The binder covers a largely helical surface of an Rrf2 family transcriptional regulator from Desulfovibrionaceae, where two tyrosines and a threonine lie among lysines and arginines.

Target sequence: MKLSTRSRYGTRMVLDIALHSEEGPVRISDISKRQGVSVKYLEKLIRPLKQGGFITSKRGPRGGHMLSEKPEDITVGQVVRTMEGELALTECTKDDTICPISGDCLTRQVWVAATQAMFDKLDAVSFADLIEEAKRAGGSAQKCLINQ

Starting minibinder, 63 residues: SAEADRRLARRVLDDFMRENRPRLTDEELFQEAERVADYFSDPVHLLIIDFFFDYLDAEAAQQ

Predicted structure:
Amino acid sequence: MKLSTRSRYGTRMVLDIALHSEEGPVRISDISKRQGVSVKYLEKLIRPLKQGGFITSKRGPRGGHMLSEKPEDITVGQVVRTMEGELALTECTKDDTICPISGDCLTRQVWVAATQAMFDKLDAVSFADLIEEAKRAGGSAQKCLINQ
Amino acid sequence: SAEADRRLARRVLDDFMRENRPRLTDEELFQEAERVADYFSDPVHLLIIDFFFDYLDAEAAQQ
């Protein structure tokens, strides 16, 4: 099991909007500059975020993107589920028809439980928590670039 | 290196498009490219996606 770049950057996109929306809706071009991610990819990431009810858009010269809900009402787990769709430790936990004994497989049950435990943790973290952490660290989400 | 990352990303995308372009719609192609890119580091992943969009732009310019 691995959180995709889509999920990690989708989560960072929601946080970026949350941190910068006090001055009005946030433009994708500004997110692109801050995150080091192309506008075209961000446009692909924002679609599921809007469909999932996390982001709304305003048209016009003062337009951009903003949260659809209060930060305390959005969890990291909700965003990750939206971006990943299905996330599992192994192929057999995704689809119990892949392996002939998946319904009776004791080790599969361990992988299913581990996946659930991960989402229990992700659901416990709100974007309000992340904003508070960012303020403690100097008022901005630190740009997460791969070192070197 | 950044130059090595670009060469790897270009090779990955070129091979990917050769195998998949004839079989998939644009949206299916993007979803599959994103899945393939996840096997690589973030810098290589993002380059693969950028090269994917470059490919589609070049294709559209040819009609």
């Amino acid at each position: 099991m691995k959180l995709s770049t889509r999920s990690r950057y989708g989560t960072r996109m929601v946080l970026d909007i949350a941190l910068h929306s006090e001055e009005g809706p946030v433009r994708i071009s500004d997110i692109s500059k801050r995150q080091g991610v192309s506008v075209k990819y961000l446009e692909k990431l924002i679609r599921p975020l809007k469909q999932g009810g996390f982001i709304t858009s305003k048209r016009g010269p003062r337009g951009g993107h903003m949260l659809s809900e209060k930060p305390e009402d959005i969890t990291v787990g909700q965003v990750v589920r939206t971006m990943e769709g299905e996330l599992a430790l192994t192929e057999c936990t995704k689809d119990d028809t892949i392996c002939p004994i998946s319904g009776d497989c004791l080790t599969r049950q361990v992988w299913v439980a581990a996946t659930q435990a991960m989402f229990d943790k992700l659901d416990a973290v709100s974007f309000a928590d992340l904003i508070e952490e960012a303020k403690r660290a100097g008022g901005s989400a630190q740009k997460c670039l791969i070192n070197q | 290196s950044a130059e090595a990352d670009r060469r790897l990303a270009r090779r990955v995308l070129d091979d990917f498009m050769r195998e998949n372009r004839p079989r998939l719609t644009d949206e299916e192609l993007f979803q599959e490219a994103e899945r393939v890119a996840d096997y690589f580091s973030d810098p290589v992943h993002l380059l693969i996606i950028d090269f994917f969009f470059d490919y589609l732009d070049a294709e559209a310019a040819q009609q």

The binder meets this surface with its second and third helices. Its F30, L46 and I49 gather around target Y41, while its E27, E34, D42 and D57 pair with target K44, R6, R8 and K40, respectively. All structures and outcomes here are computed predictions, and real binding may differ. Below, residues belong to the binder unless assigned to the target.

## Design 1: F40Y/A61D

F40Y/A61D leaves the prediction essentially unchanged. Loop residue 40 only grazes target K2 with either ring, and position 61 in helix 3 makes no lasting contact before or after. The starting sequence remains the incumbent, the best design so far.

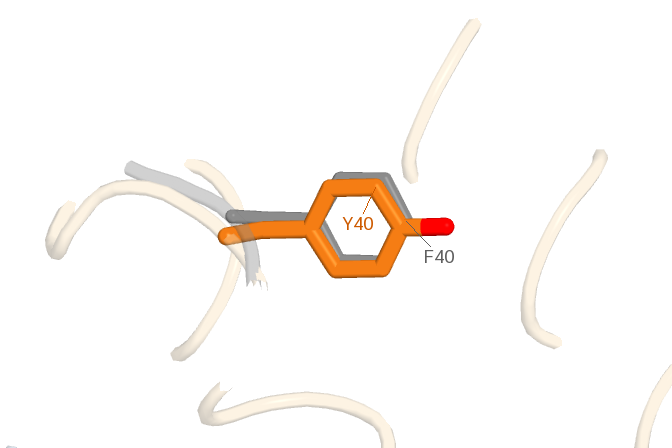
F40Y, with the old side chain gray and the new one orange; target residues, otherwise blue, are too distant to appear. The close-ups each come from a single predicted structure, whose polar contacts are dashed; the text counts only contacts that most of the models share.

## Design 2: L46E/F53I

The calculation strongly disfavors L46E/F53I. In helix 3, L46 rests against target Y9 and Y41, and F53 against target K40 and K44. The variant cannot be placed reliably, perhaps because a carboxylate is costly to bury between rings and isoleucine covers less of the lysines.

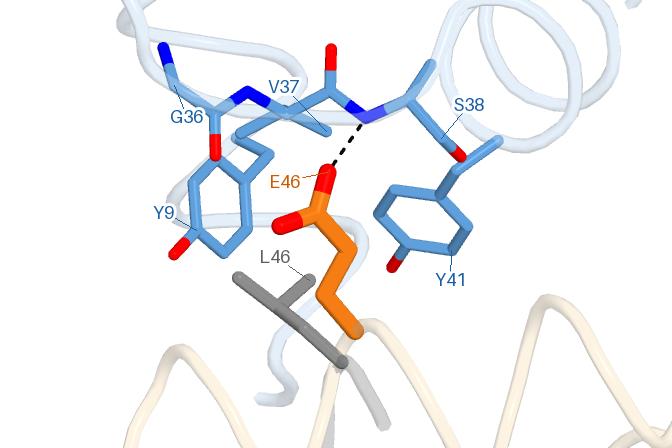
L46E beside target Y9, V37 and Y41.

## Design 3: D42E/L46V

D42E/L46V is a predicted loss. Besides pairing with target R8, D42 in helix 3 hydrogen-bonds to target T5 and Y9. Both changes preserve chemical character, yet the binding mode becomes uncertain, suggesting that side-chain length matters at one or both sites.

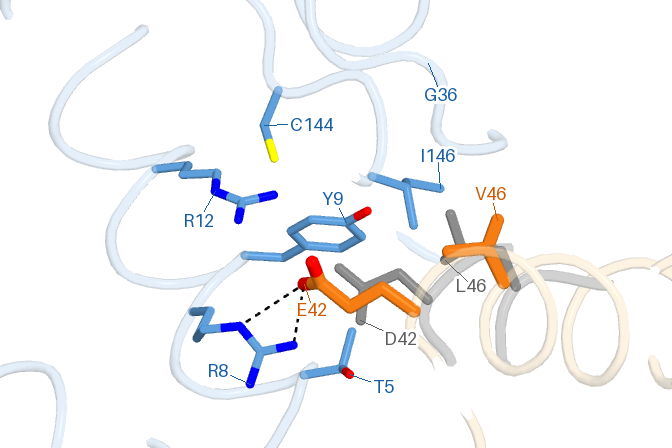
D42E/L46V with target T5, R8, Y9 and I146.

## Design 4: F30L/L46V

F30L/L46V is far inferior by the score. F30 in helix 2 lies against target Y41 and K44, so both changes shrink neighbors of the same tyrosine. Thinner hydrophobic cover may be why no convincing complex emerges.

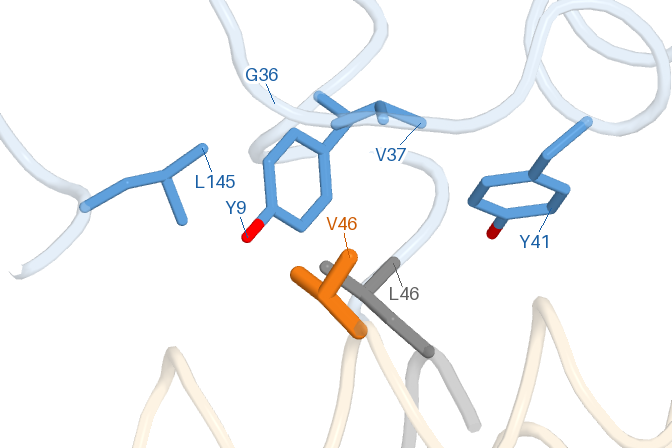
L46V near target Y9, V37 and Y41.

## Design 5: D42Y/H45L

D42Y/H45L is predicted to diminish binding. Tyrosine removes the charge facing target R8, and leucine cannot reproduce the hydrogen bond from H45 to target Y41. The new arrangement is uncertain, and either change could be responsible.

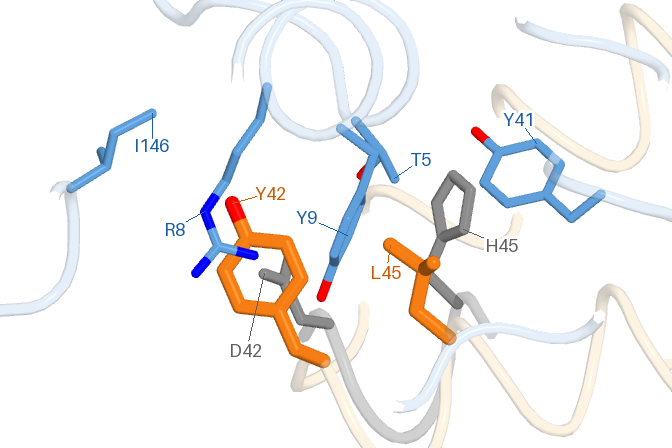
D42Y/H45L with target T5, R8, Y9 and Y41.

## Design 6: D38Q/D42W

With D38Q/D42W comes a large predicted loss. D38 in helix 2 hydrogen-bonds to both the backbone and side chain of target T5, which D42 also engages. Replacing two compact acids with larger neutral groups plausibly dismantles this network, though the model settles on no placement.

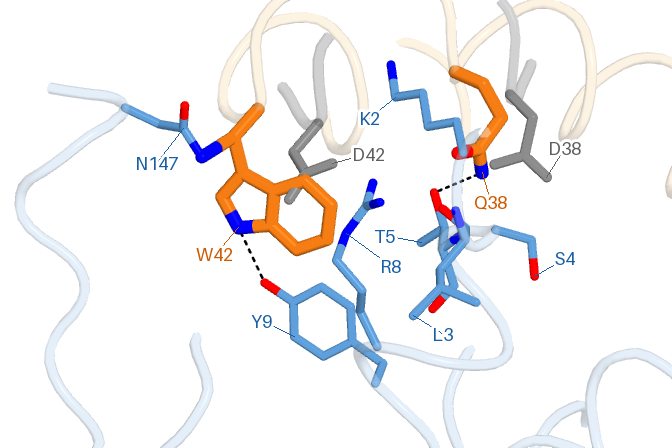
D38Q/D42W near target K2, T5, R8 and Y9.

## Design 7: H45F/L46F

The calculation strongly favors H45F/L46F. Position 45 keeps its contact with target T5 and trades a hydrogen bond to target Y41 for packing against it. F46 retains leucine's contacts with target Y9 and Y41 and also reaches target T5 and V37. Broad nonpolar rings probably suit this uncharged patch, although their contributions cannot be separated. This design becomes the incumbent.

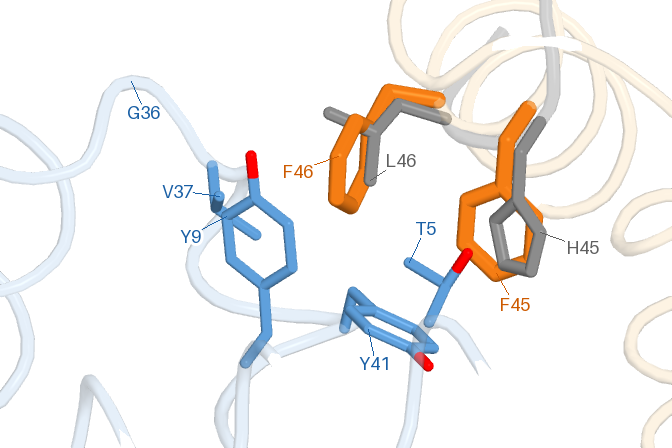
H45F/L46F with target T5, Y9, V37 and Y41.

## Design 8: F45K/F46L

F45K/F46L is predicted to diminish binding sharply. K45 hydrogen-bonds to target T5 but gives up target Y41 and brings a positive charge near target R8. L46 touches only the two target tyrosines. Repulsion and reduced packing may both contribute.

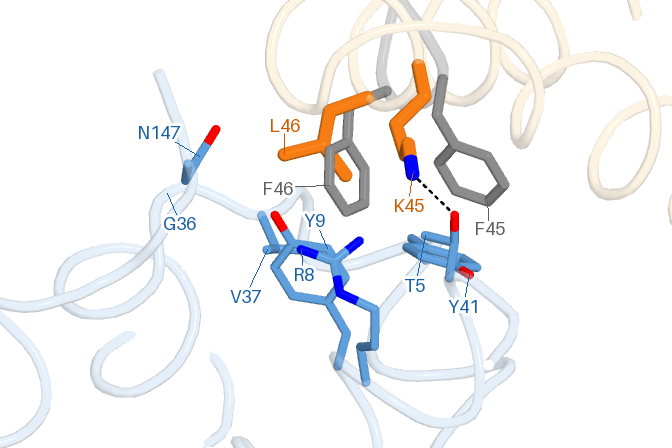
F45K/F46L beside target T5, R8, Y9 and Y41.

## Design 9: D42L/D57Y

By the score, D42L/D57Y is far inferior. The two aspartates of helix 3 form salt bridges to target R8 and K40, which neutral replacements cannot maintain. Losing both anchors could explain the lack of a dependable docking.

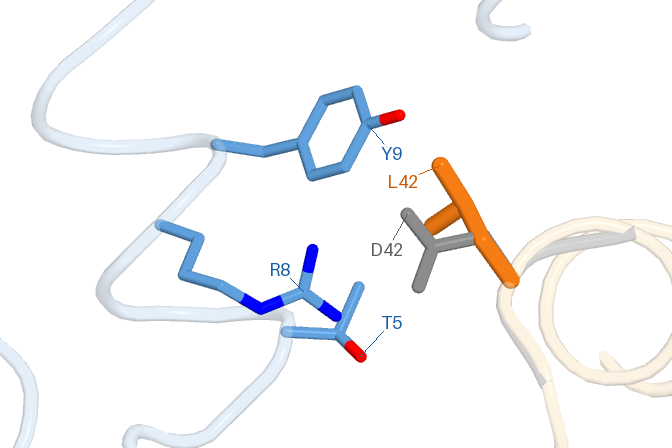
D42L, overlaid on the incumbent's pose, with target T5, R8 and Y9.

## Design 10: F45M/D57M

F45M/D57M gives a large predicted loss. Flexible methionine replaces both the flat ring against target T5 and Y41 and the acid facing target K40. The new contacts are unresolved, but hydrophobicity alone seems insufficient at one or both positions.

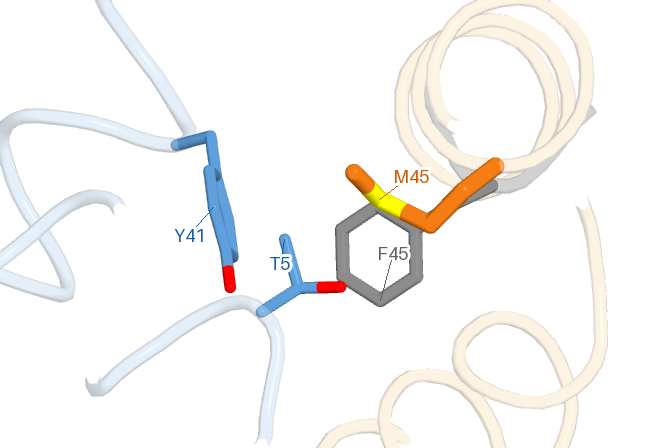
F45M beside target T5 and Y41.

## Design 11: F30D/E34L

F30D/E34L is heavily disfavored by the calculation. In helix 2, E34 pairs with target R6 and hydrogen-bonds to target Y41, against which F30 also rests. The changes put charge at a packing site and hydrocarbon at a polar one, a likely reason the binder finds no clear position.

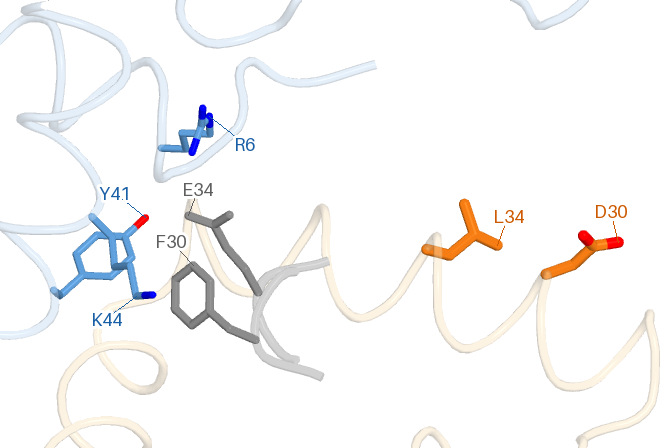
F30D/E34L, overlaid on the incumbent's pose, with target R6, Y41 and K44.

## Design 12: E34H/I49K

For E34H/I49K, the predicted loss is large. Target R6 loses its acidic partner, and lysine replaces a nonpolar helix 3 contact with target Y41. No trustworthy complex results; the shift toward positive charge probably suits this basic surface poorly.

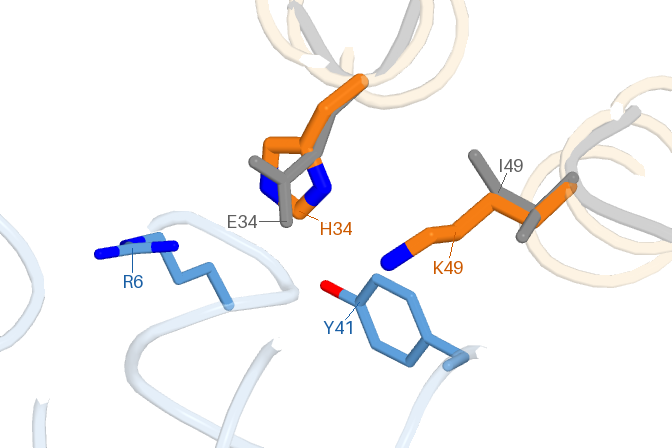
E34H/I49K, overlaid on the incumbent's pose, with target R6 and Y41.

## Design 13: D42Q/F53L

D42Q/F53L is predicted to diminish binding greatly. Q42 still hydrogen-bonds to target Y9 but forms no salt bridge with target R8. L53 keeps target K40 and K44 while losing the incumbent's contact with target Y41. Elsewhere, E27 parts from target K44, and a new bridge from D54 to target K40 apparently cannot compensate.

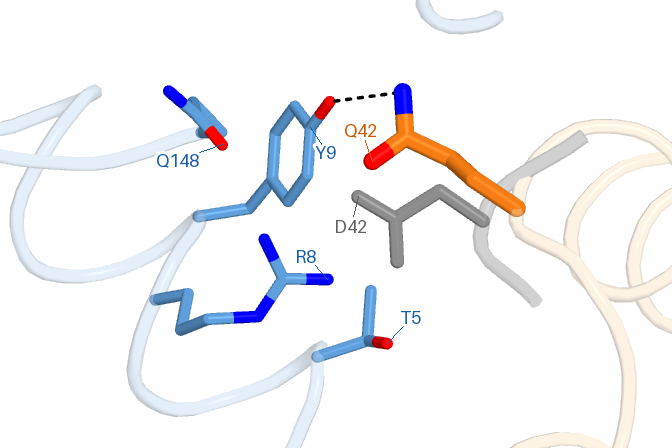
D42Q near target T5, R8 and Y9.

## Design 14: E27D/S41T

E27D/S41T is about level with the incumbent by the score. The shorter acid in helix 2 no longer holds target K44, and loop position 41 has no persistent contact in either form. That salt bridge thus appears dispensable here. Neither change is kept.

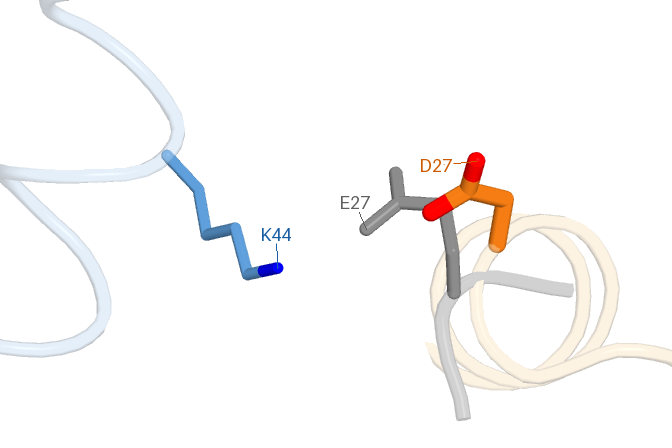
E27D with target K44.

## Design 15: Y39E/F46L

Y39E/F46L is predicted to boost binding. Position 39 in helix 2 has no stable target contact before or after, and L46 keeps only target V37, so the local contacts do not explain the gain. Neighboring D38 does acquire a salt bridge to target K2, and extra negative charge may complement the basic surface. This design, which retains F45, becomes the incumbent.

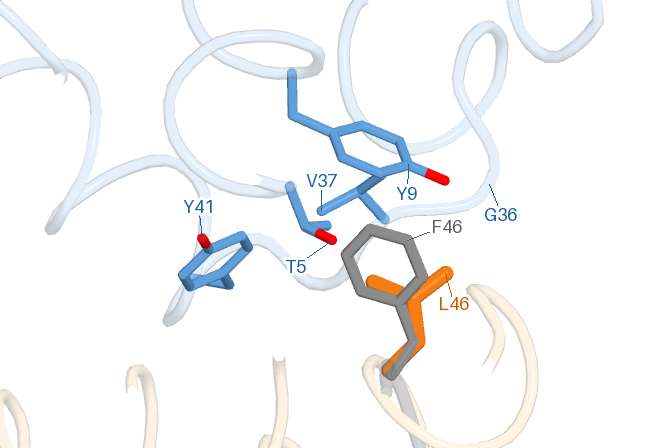
F46L with target T5, Y9, V37 and Y41.

## Design 16: E34L/D42N

The calculation strongly disfavors E34L/D42N. The changes neutralize the partners of target R6 and R8, and the binder's placement becomes unreliable. Asparagine nearly preserves the shape of aspartate, so lost charge is a plausible cause, though leucine also forfeits the hydrogen bond to target Y41.

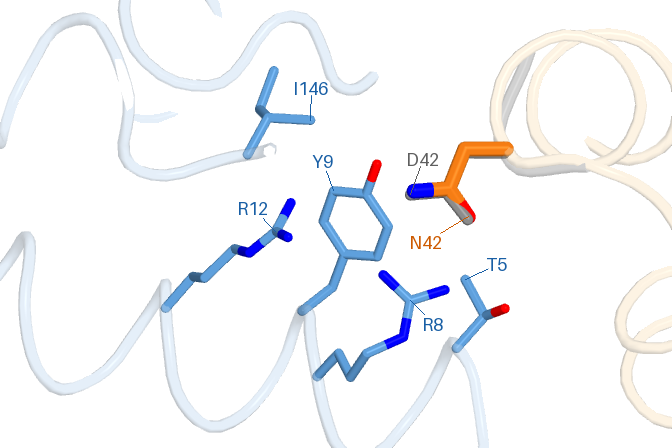
D42N, overlaid on the incumbent's pose, with target T5, R8 and Y9.

## Design 17: E27Q/D57N

E27Q/D57N amounts to a large predicted loss. Amides replace the acids paired with target K44 and K40, leaving no well-defined complex. Since design 14 tolerates losing the first bridge, suspicion falls on D57N, or on the combined loss of two negative charges.

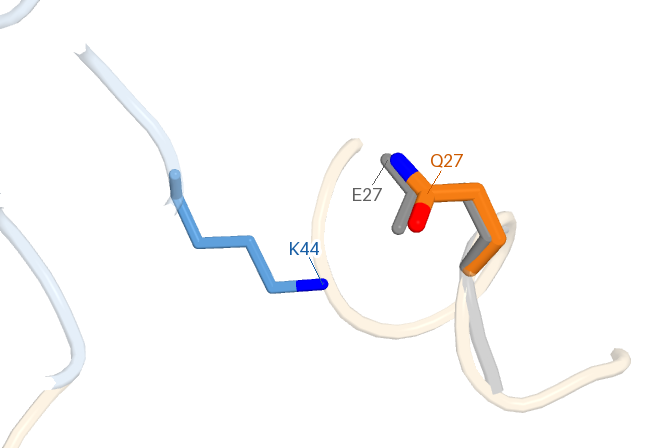
E27Q, overlaid on the incumbent's pose, with target K44.

## What the predictions favor

The best design overall is design 15, far superior to the start by the score and confidently placed on the target. Because position 46 returns to leucine, its net changes are Y39E/H45F.

Final sequence: SAEADRRLARRVLDDFMRENRPRLTDEELFQEAERVADEFSDPVFLLIIDFFFDYLDAEAAQQ

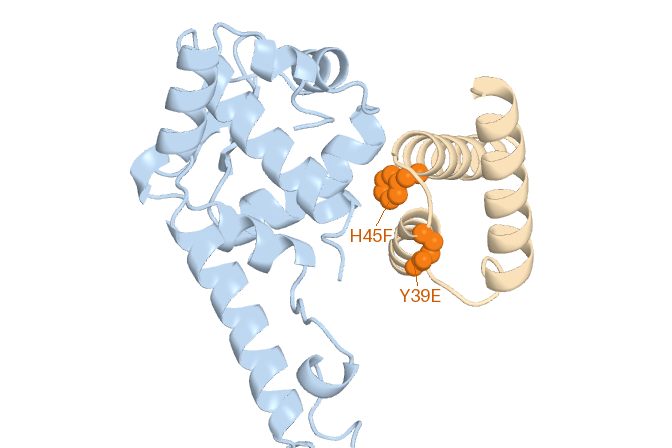
The final complex, with the target pale blue, the binder pale orange and the Y39E/H45F side chains as orange spheres.

The predictions favor a nonpolar center in which F30, F45, I49 and F53 surround target Y41, with F45 also covering target T5. Position 46 accommodates leucine or phenylalanine. Around this center they favor acids facing the target's basic residues: E34 for target R6, D38 for target K2 and the hydrogen bonds to target T5, D42 for target R8, and D57 for target K40. D50 hydrogen-bonds to target S38 but is never varied, while position 27 accepts either acid.

The calculation disfavors designs that shrink the central side chains from their starting size, put charge among them, or neutralize the surrounding acids. Every design replacing D42 is inferior, even with glutamate. Because all changes come in pairs, these preferences for individual positions remain inferences.